Engineer: The target is a host cell division inhibitor Icd-like protein, possibly one domain of it: MEWQHEVYRSVYVCGGVKIGAIYPPWHGTTQWRWRVWIASSTHPQNGRSESKEHAMRQVEGRFNAFLMTARLRPEGGVA

The starting antibody Fv, with heavy (HC) and light (LC) chains each numbered sequentially, is: VH: EVQLVESGGGLVQPGGSLRLSCAASGFTFSSYYMSWVRQAPGKGPEWVANIWPDGGTTHYVDSVKGRFTISRDNAKNSLYLQMNSLRAEDTAVYYCARKGDDDDHLGYWGQGTLVTVSS VL: DIQMTQSPSSLSASVGDRVTVTCRASEFIDDFLNWYQQKPGKAPKVLIYAADKLQSGVPSRFSGSGSGTDFTLTISSLQPEDFATYYCQQNPGNIFTFGQGTKLEIK

Here is the predicted structure of the unmutated complex.
Amino acid sequence: MEWQHEVYRSVYVCGGVKIGAIYPPWHGTTQWRWRVWIASSTHPQNGRSESKEHAMRQVEGRFNAFLMTARLRPEGGVA
Amino acid sequence: EVQLVESGGGLVQPGGSLRLSCAASGFTFSSYYMSWVRQAPGKGPEWVANIWPDGGTTHYVDSVKGRFTISRDNAKNSLYLQMNSLRAEDTAVYYCARKGDDDDHLGYWGQGTLVTVSS
Amino acid sequence: DIQMTQSPSSLSASVGDRVTVTCRASEFIDDFLNWYQQKPGKAPKVLIYAADKLQSGVPSRFSGSGSGTDFTLTISSLQPEDFATYYCQQNPGNIFTFGQGTKLEIK
């Protein structure tokens, strides 16, 4: 898993699949934005964070929770 | 089916207080962030506040910060909005809303409850 | 603050017409844009999410397009039940901002 930096966002990628993204604060704001593309979430699939690091943890945490539910490991673990 | 039912609206004088409630059913309420959205007569909707499932993470539109408090009781499947120091511009229909099934748009809305702030 | 500006404020059209409503964001919002329909006395109802994705149960005559700052809602063949007010709304970070609305009158 790795973060790939685009012009207007950074994308969390696993094996070529986009998992989520973070966005720098917009003009006139101080909060980062984050989103995940994990289907079937009953929790927010996007939100606000006070820092880049907190936004990254939101994306990573939701992916790790998905892996735990699917009985998968971050580096190609087996269920 | 998802159902959201607001209550507690009414007529109140400027400077007064009012507490709105939203009864939720048909979904696991404790797993969802919830929103209040209001709509003044003849105007578009205005988002008011969000509260995350843990009850401790909240966000407010600037015009209500320090006056309104969003809260939830997950055991009672209920969302609340405590409104203090009410002003004429707070007059609106207040809606309780939840995200849609496929994305974070506001996919489910209650019927609304009218709050009128008038001297 | 991000402002959402809709155009036109109102329009009249006939049954069967192709109708276009636009929405402009004051800053880049990627595809974090939703469209809602509201009829008098009712809560808004989502039509389109993520700029171009059709909500389940919404007729296929509704479509959305755009990204970044400029967005369009299109009704390909206007029906009598489409008489309503239409709102665009941005929601990145779940801080929702609505446009002022476009009132569609059928005539």

Where does it sit?

Analyst: Across the target's strands and loops. HC Y33, W52 and D104 gather around target loop residue P44. The LC's first binding loop, CDR-L1, meets target W26 and Y23 and sets aspartates against target R9 and R35. Every structure and binding outcome here is computed, not measured.

Engineer: After HC D104→P, how well does it bind?

Analyst: Probably less well. In CDR-H3, D104 packs against target P44 and Q45 and hydrogen-bonds to N46 and the Q45 and N46 backbone. The mutant has no reliable pose, plausibly because proline cannot reproduce that polar network.

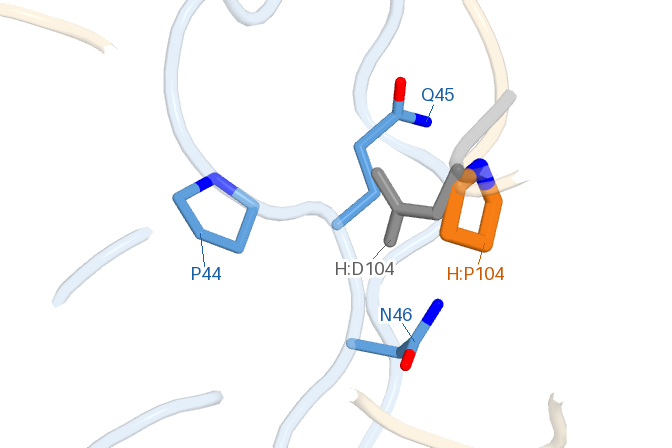
HC D104→P overlaid on the earlier pose near target P44, Q45 and N46, with the old side chain gray, the new orange and the target blue. Only one of the repeated predictions is pictured each time, with dashes for its possible hydrogen bonds; the text follows the consensus of the predictions, so the two can differ.

Engineer: Do LC D30→E and F32→D weaken or strengthen the grip?

Analyst: They are predicted to weaken it. D30 forms salt bridges with target R9 and R35, while F32 lies against Y23, R35 and N46. The mutant's placement is uncertain. Either the longer acid or the missing ring could be responsible.

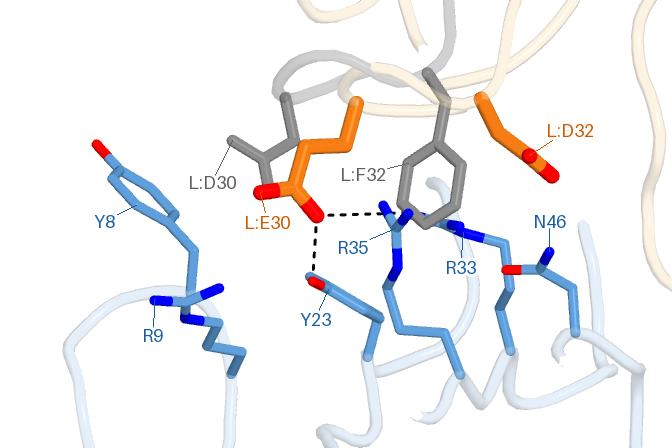
LC D30→E and F32→D near target R9, Y23, R35 and N46.

Engineer: LC I95→E: gain, loss or wash?

Analyst: A predicted wash, so the baseline stays. This CDR-L3 isoleucine only grazes target R48, and glutamate finds no lasting contact. An opposite charge nearby does not guarantee a salt bridge.

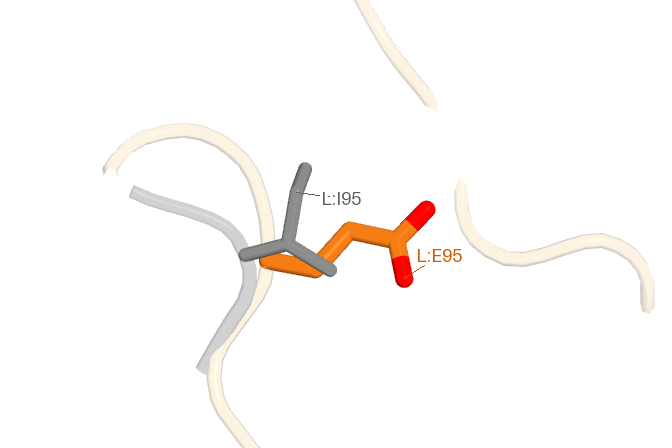
LC I95→E, with no target residue close enough to draw.

Engineer: Should I expect HC Y33→F with H59→E to change binding?

Analyst: Yes, it is predicted to improve greatly, and this becomes the baseline. F33 keeps the packing on target P44 and adds a backbone hydrogen bond to T42. In CDR-H2, E59 forms a salt bridge with target R48, where histidine had no stable partner. HC S31 and K99 also gain packing on the target loop. Either substitution, or both, could carry the gain.

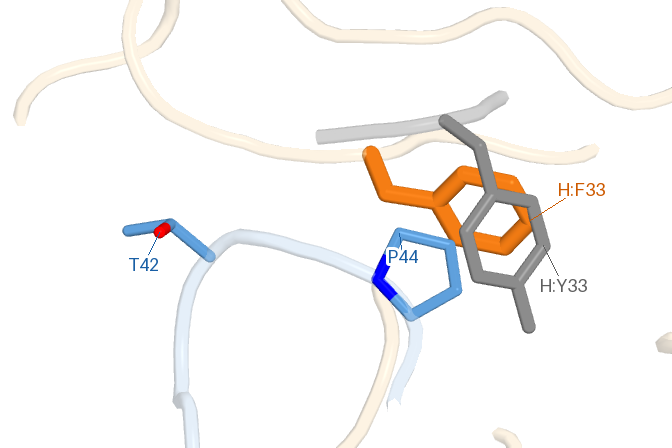
HC Y33→F beside target T42 and P44.

Engineer: Would HC D101→E with H105→S bind better or worse?

Analyst: About the same in the model, so neither is kept. D101 rests on target S41, while glutamate just brushes S40 and S41. Neither residue at HC 105 holds a contact. These CDR-H3 positions seem to tolerate this much change.

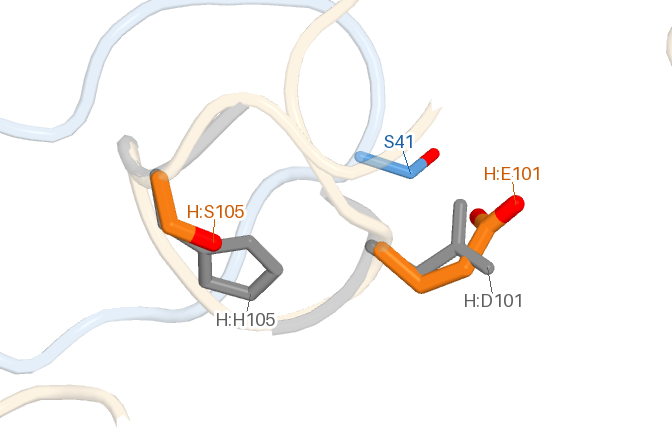
HC D101→E and H105→S, with target S41.

Engineer: Would HC F33→N with LC F32→W hurt the grip?

Analyst: Yes, severely, by prediction. The mutant cannot be placed with confidence. Asparagine removes the ring against target P44, and tryptophan may crowd the space among target Y23, R35 and N46, but their effects cannot be separated.

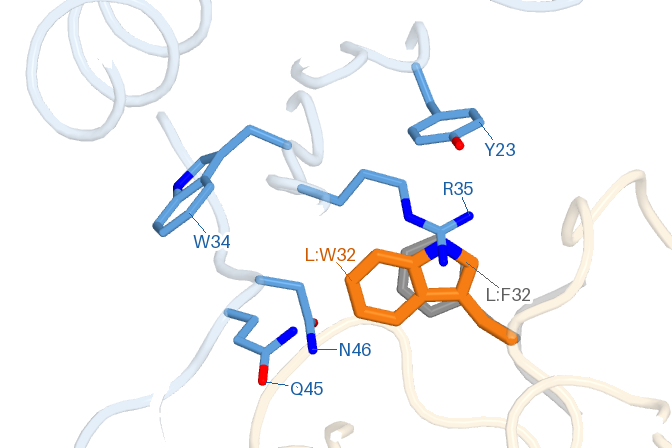
LC F32→W overlaid on the earlier pose near target Y23, R35 and N46.

Engineer: How well does it bind after LC D31→T and G93→L?

Analyst: Probably far less well. Threonine reduces the salt bridge with target R35 to a hydrogen bond. Leucine adds packing on target P44, N46 and G47 but loses glycine's backbone bond to R48, and the HC E59 bridge to R48 disappears too. The extra packing apparently cannot repay the lost polar contacts.

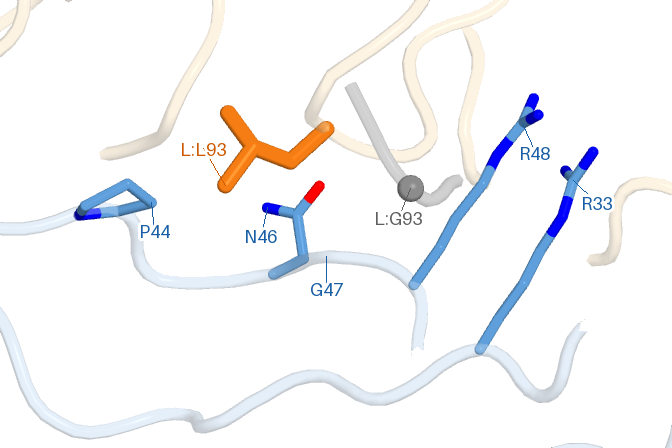
LC G93→L among target P44, N46, G47 and R48.

Engineer: Does LC I29→V weaken or strengthen the grip?

Analyst: It is predicted to strengthen it, and V29 joins the baseline. Both side chains only skim target W26. LC N94 gains packing on target P44, while HC S31 loses target T42 and LC D30 loses its bridge to target R35. The contacts do not explain the gain, though a smaller side chain might let CDR-L1 settle differently.

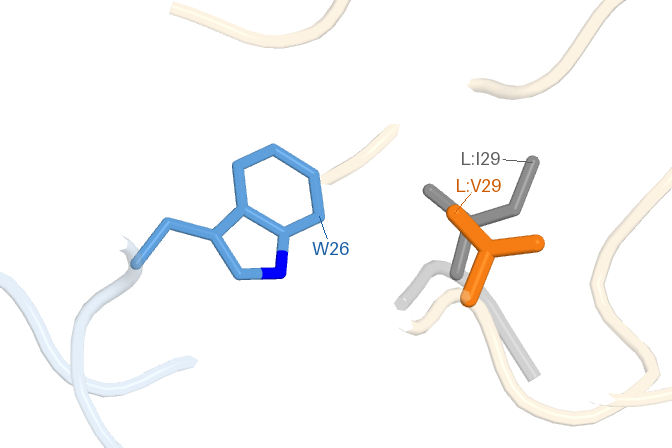
LC I29→V beside target W26.

Engineer: LC G93→W with N94→S: gain, loss or wash?

Analyst: A large predicted loss. Tryptophan spreads over target Y23, W26, R33 and N46 but gives up glycine's backbone bond to N46. Serine keeps a backbone bond to that residue, losing asparagine's side-chain bonds there and its packing on P44. This turn may need glycine's flexibility, asparagine's amide, or both.

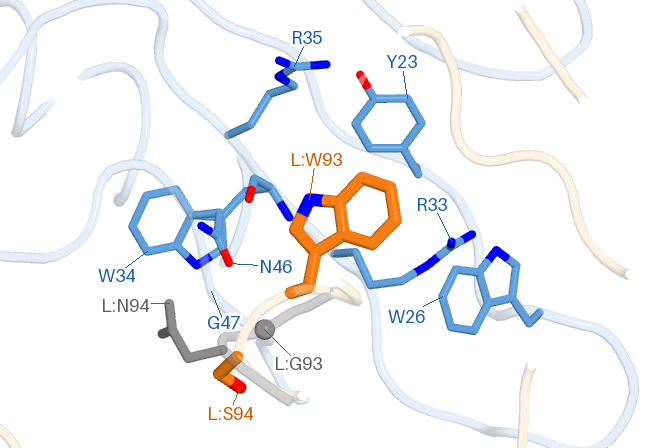
LC G93→W and N94→S near target Y23, W26, R33 and N46.

Engineer: Should HC Y32→D with D103→Q leave binding intact?

Analyst: No, the prediction changes for the worse. Y32 covers target S41 and T42, whereas aspartate reaches only T42. D103 has a salt bridge with target R35, whereas neutral glutamine merely brushes Q45. Lost ring surface and lost charge pairing are both plausible causes.

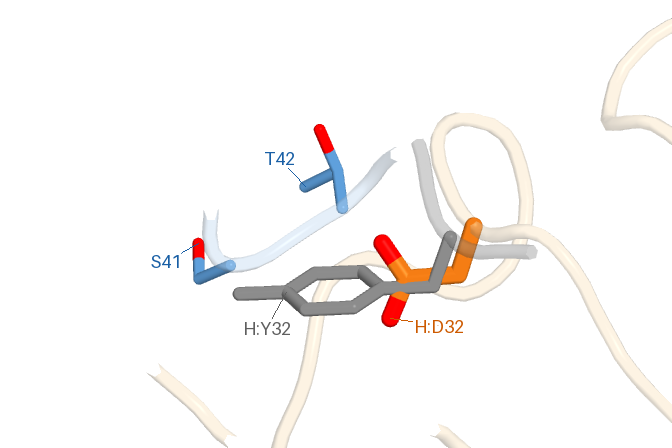
HC Y32→D beside target S41 and T42.

Engineer: Would HC D104→Y with LC D30→G bind better or worse than the baseline?

Analyst: Far worse in the model, with no dependable pose. Tyrosine puts a bulky ring where aspartate bonds to target Q45 and N46. Glycine removes the side chain that pairs with target R9 and hydrogen-bonds to Y23. Either could unseat the binder.

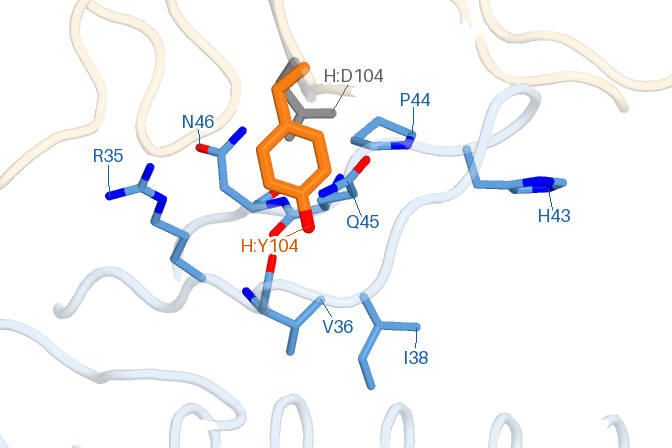
HC D104→Y overlaid on the earlier pose near target R35, P44, Q45 and N46.

Engineer: Would HC D104→H alone hurt the grip?

Analyst: Yes, predicted binding falls sharply, and the pose is again unresolved. Histidine can hydrogen-bond, but it is larger and usually neutral. Together with the proline and tyrosine mutants, this suggests that target Q45 and N46 suit a compact carboxylate.

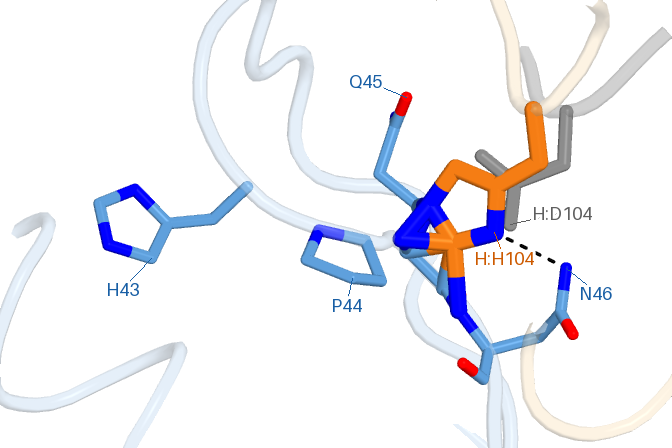
HC D104→H near target H43, P44, Q45 and N46.

Engineer: After HC Y32→F and LC D31→G, how well does it bind?

Analyst: Probably far less well. Phenylalanine preserves the packing on target S41 and T42. Glycine forfeits the salt bridge to target R35, and LC F28 loses contact with target Y23 and W26. That points toward D31, as the threonine mutant may also, but neither isolates it.

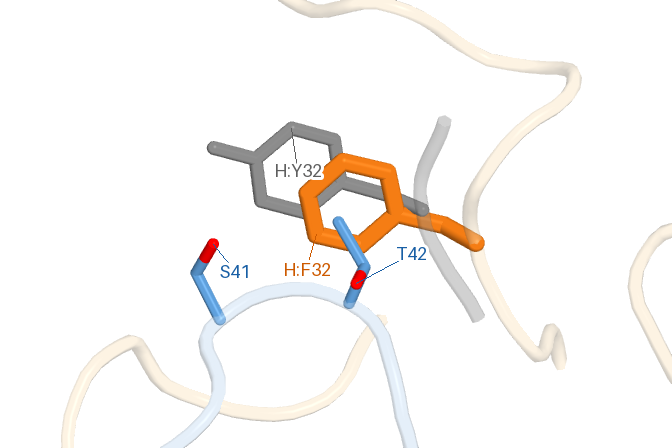
HC Y32→F beside target S41 and T42.

Engineer: Does HC F33→L weaken or strengthen the grip?

Analyst: It weakens it greatly in the prediction. Leucine still meets target P44, but the backbone bond to T42 goes. HC P53 loses target H43, and HC K99 loses H43 and P44. A flat ring seems to seat this loop in a way that hydrophobicity alone does not.

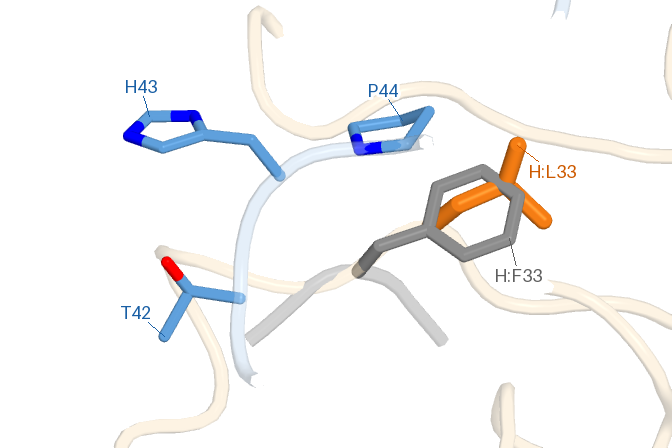
HC F33→L near target T42, H43 and P44.

Engineer: HC D101→E with LC P92→I: gain, loss or wash?

Analyst: A predicted gain, and both enter the baseline. Proline touches only target W26, while isoleucine packs against Y23, W26 and R33. E101 gives up aspartate's hydrogen bond to target S41. LC D30 regains its bridge to target R35, though LC N94 loses side-chain bonds to target N46. Since E101 appeared earlier in a neutral pair, I92 is the likelier contributor, but it is not tested alone.

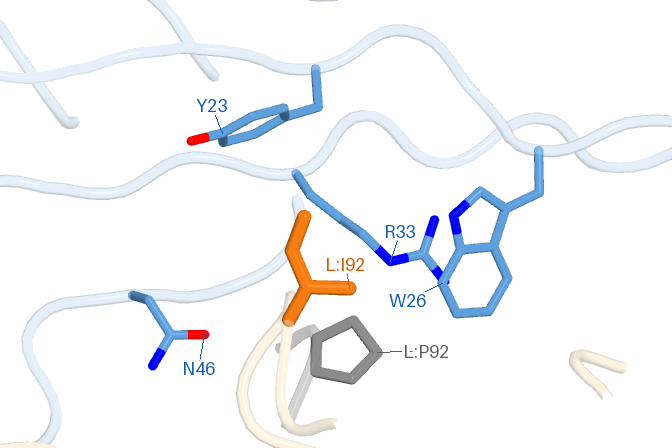
LC P92→I among target Y23, W26, R33 and N46.

Engineer: Should I expect HC K99→Y to change binding?

Analyst: Yes, much for the worse, as modelled. This CDR-H3 lysine runs along target S41 through P44 and hydrogen-bonds to the S40 backbone. Tyrosine yields no trustworthy pose, perhaps because a rigid ring cannot follow the same path.

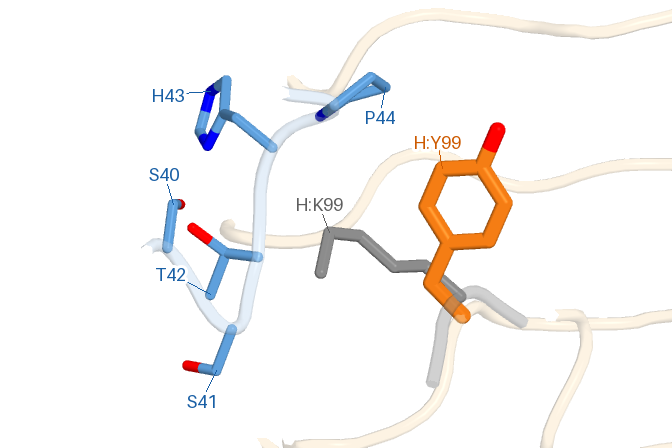
HC K99→Y overlaid on the earlier pose beside target S40 through P44.

Engineer: Would HC E101→H with LC I92→V bind better or worse?

Analyst: Far worse, by prediction. Histidine packs on target S41, which glutamate scarcely reaches, but removes a negative charge. Valine keeps target W26 and R33 and loses Y23. Isoleucine's extra reach may matter, though histidine could share the responsibility.

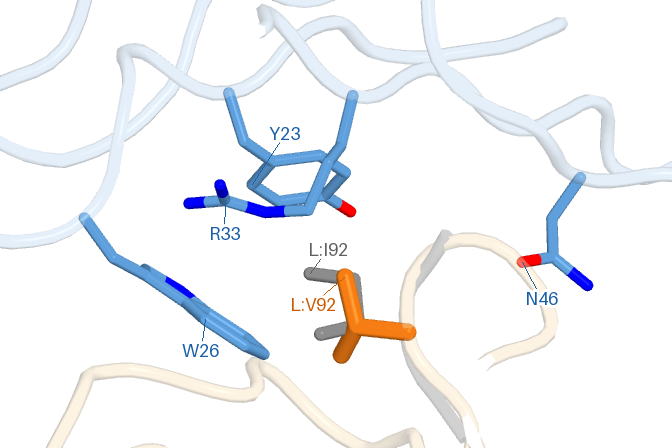
LC I92→V near target Y23, W26, R33 and N46.

Engineer: Which design comes out best overall?

Analyst: The one carrying HC Y33→F, H59→E and D101→E with LC I29→V and P92→I. It has a confidently modelled interface and is predicted to bind far better than the start: VH: EVQLVESGGGLVQPGGSLRLSCAASGFTFSSYFMSWVRQAPGKGPEWVANIWPDGGTTEYVDSVKGRFTISRDNAKNSLYLQMNSLRAEDTAVYYCARKGEDDDHLGYWGQGTLVTVSS VL: DIQMTQSPSSLSASVGDRVTVTCRASEFVDDFLNWYQQKPGKAPKVLIYAADKLQSGVPSRFSGSGSGTDFTLTISSLQPEDFATYYCQQNIGNIFTFGQGTKLEIK

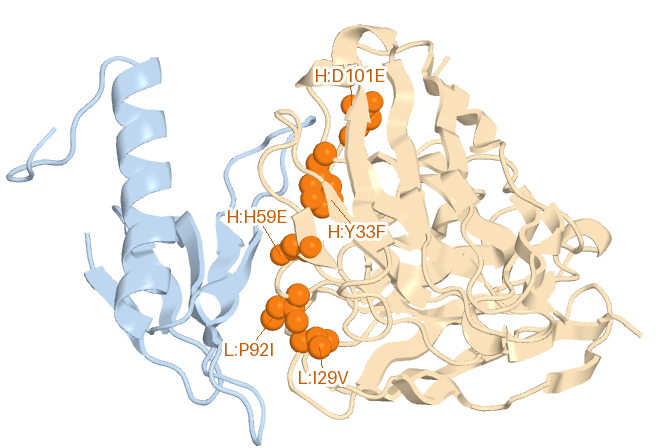
The final complex, with the target pale blue, the binder pale orange and side chains that differ from the start as orange spheres.

Engineer: What does this target want from a binder?

Analyst: The predictions favor a close fit around the target loop from S40 to N46: an aromatic ring at HC 33, a slender lysine at HC 99 and a compact aspartate at HC 104. Single substitutions support each of these, and valine over isoleucine at LC 29.

The evidence elsewhere comes from paired substitutions. It favors acids facing the target's arginines, with LC D30 at R9 and R35, LC D31 at R35 and HC E59 at R48. It also favors LC F32 and I92 packing around target Y23, a ring at HC 32, and LC G93 and N94 holding their backbone against target N46.

The predictions argue against removing those acids, trading the ring at HC 33 for leucine, or adding bulk at HC 99, HC 104 or LC 93. Extra packing tends not to help when it costs an existing hydrogen bond or salt bridge.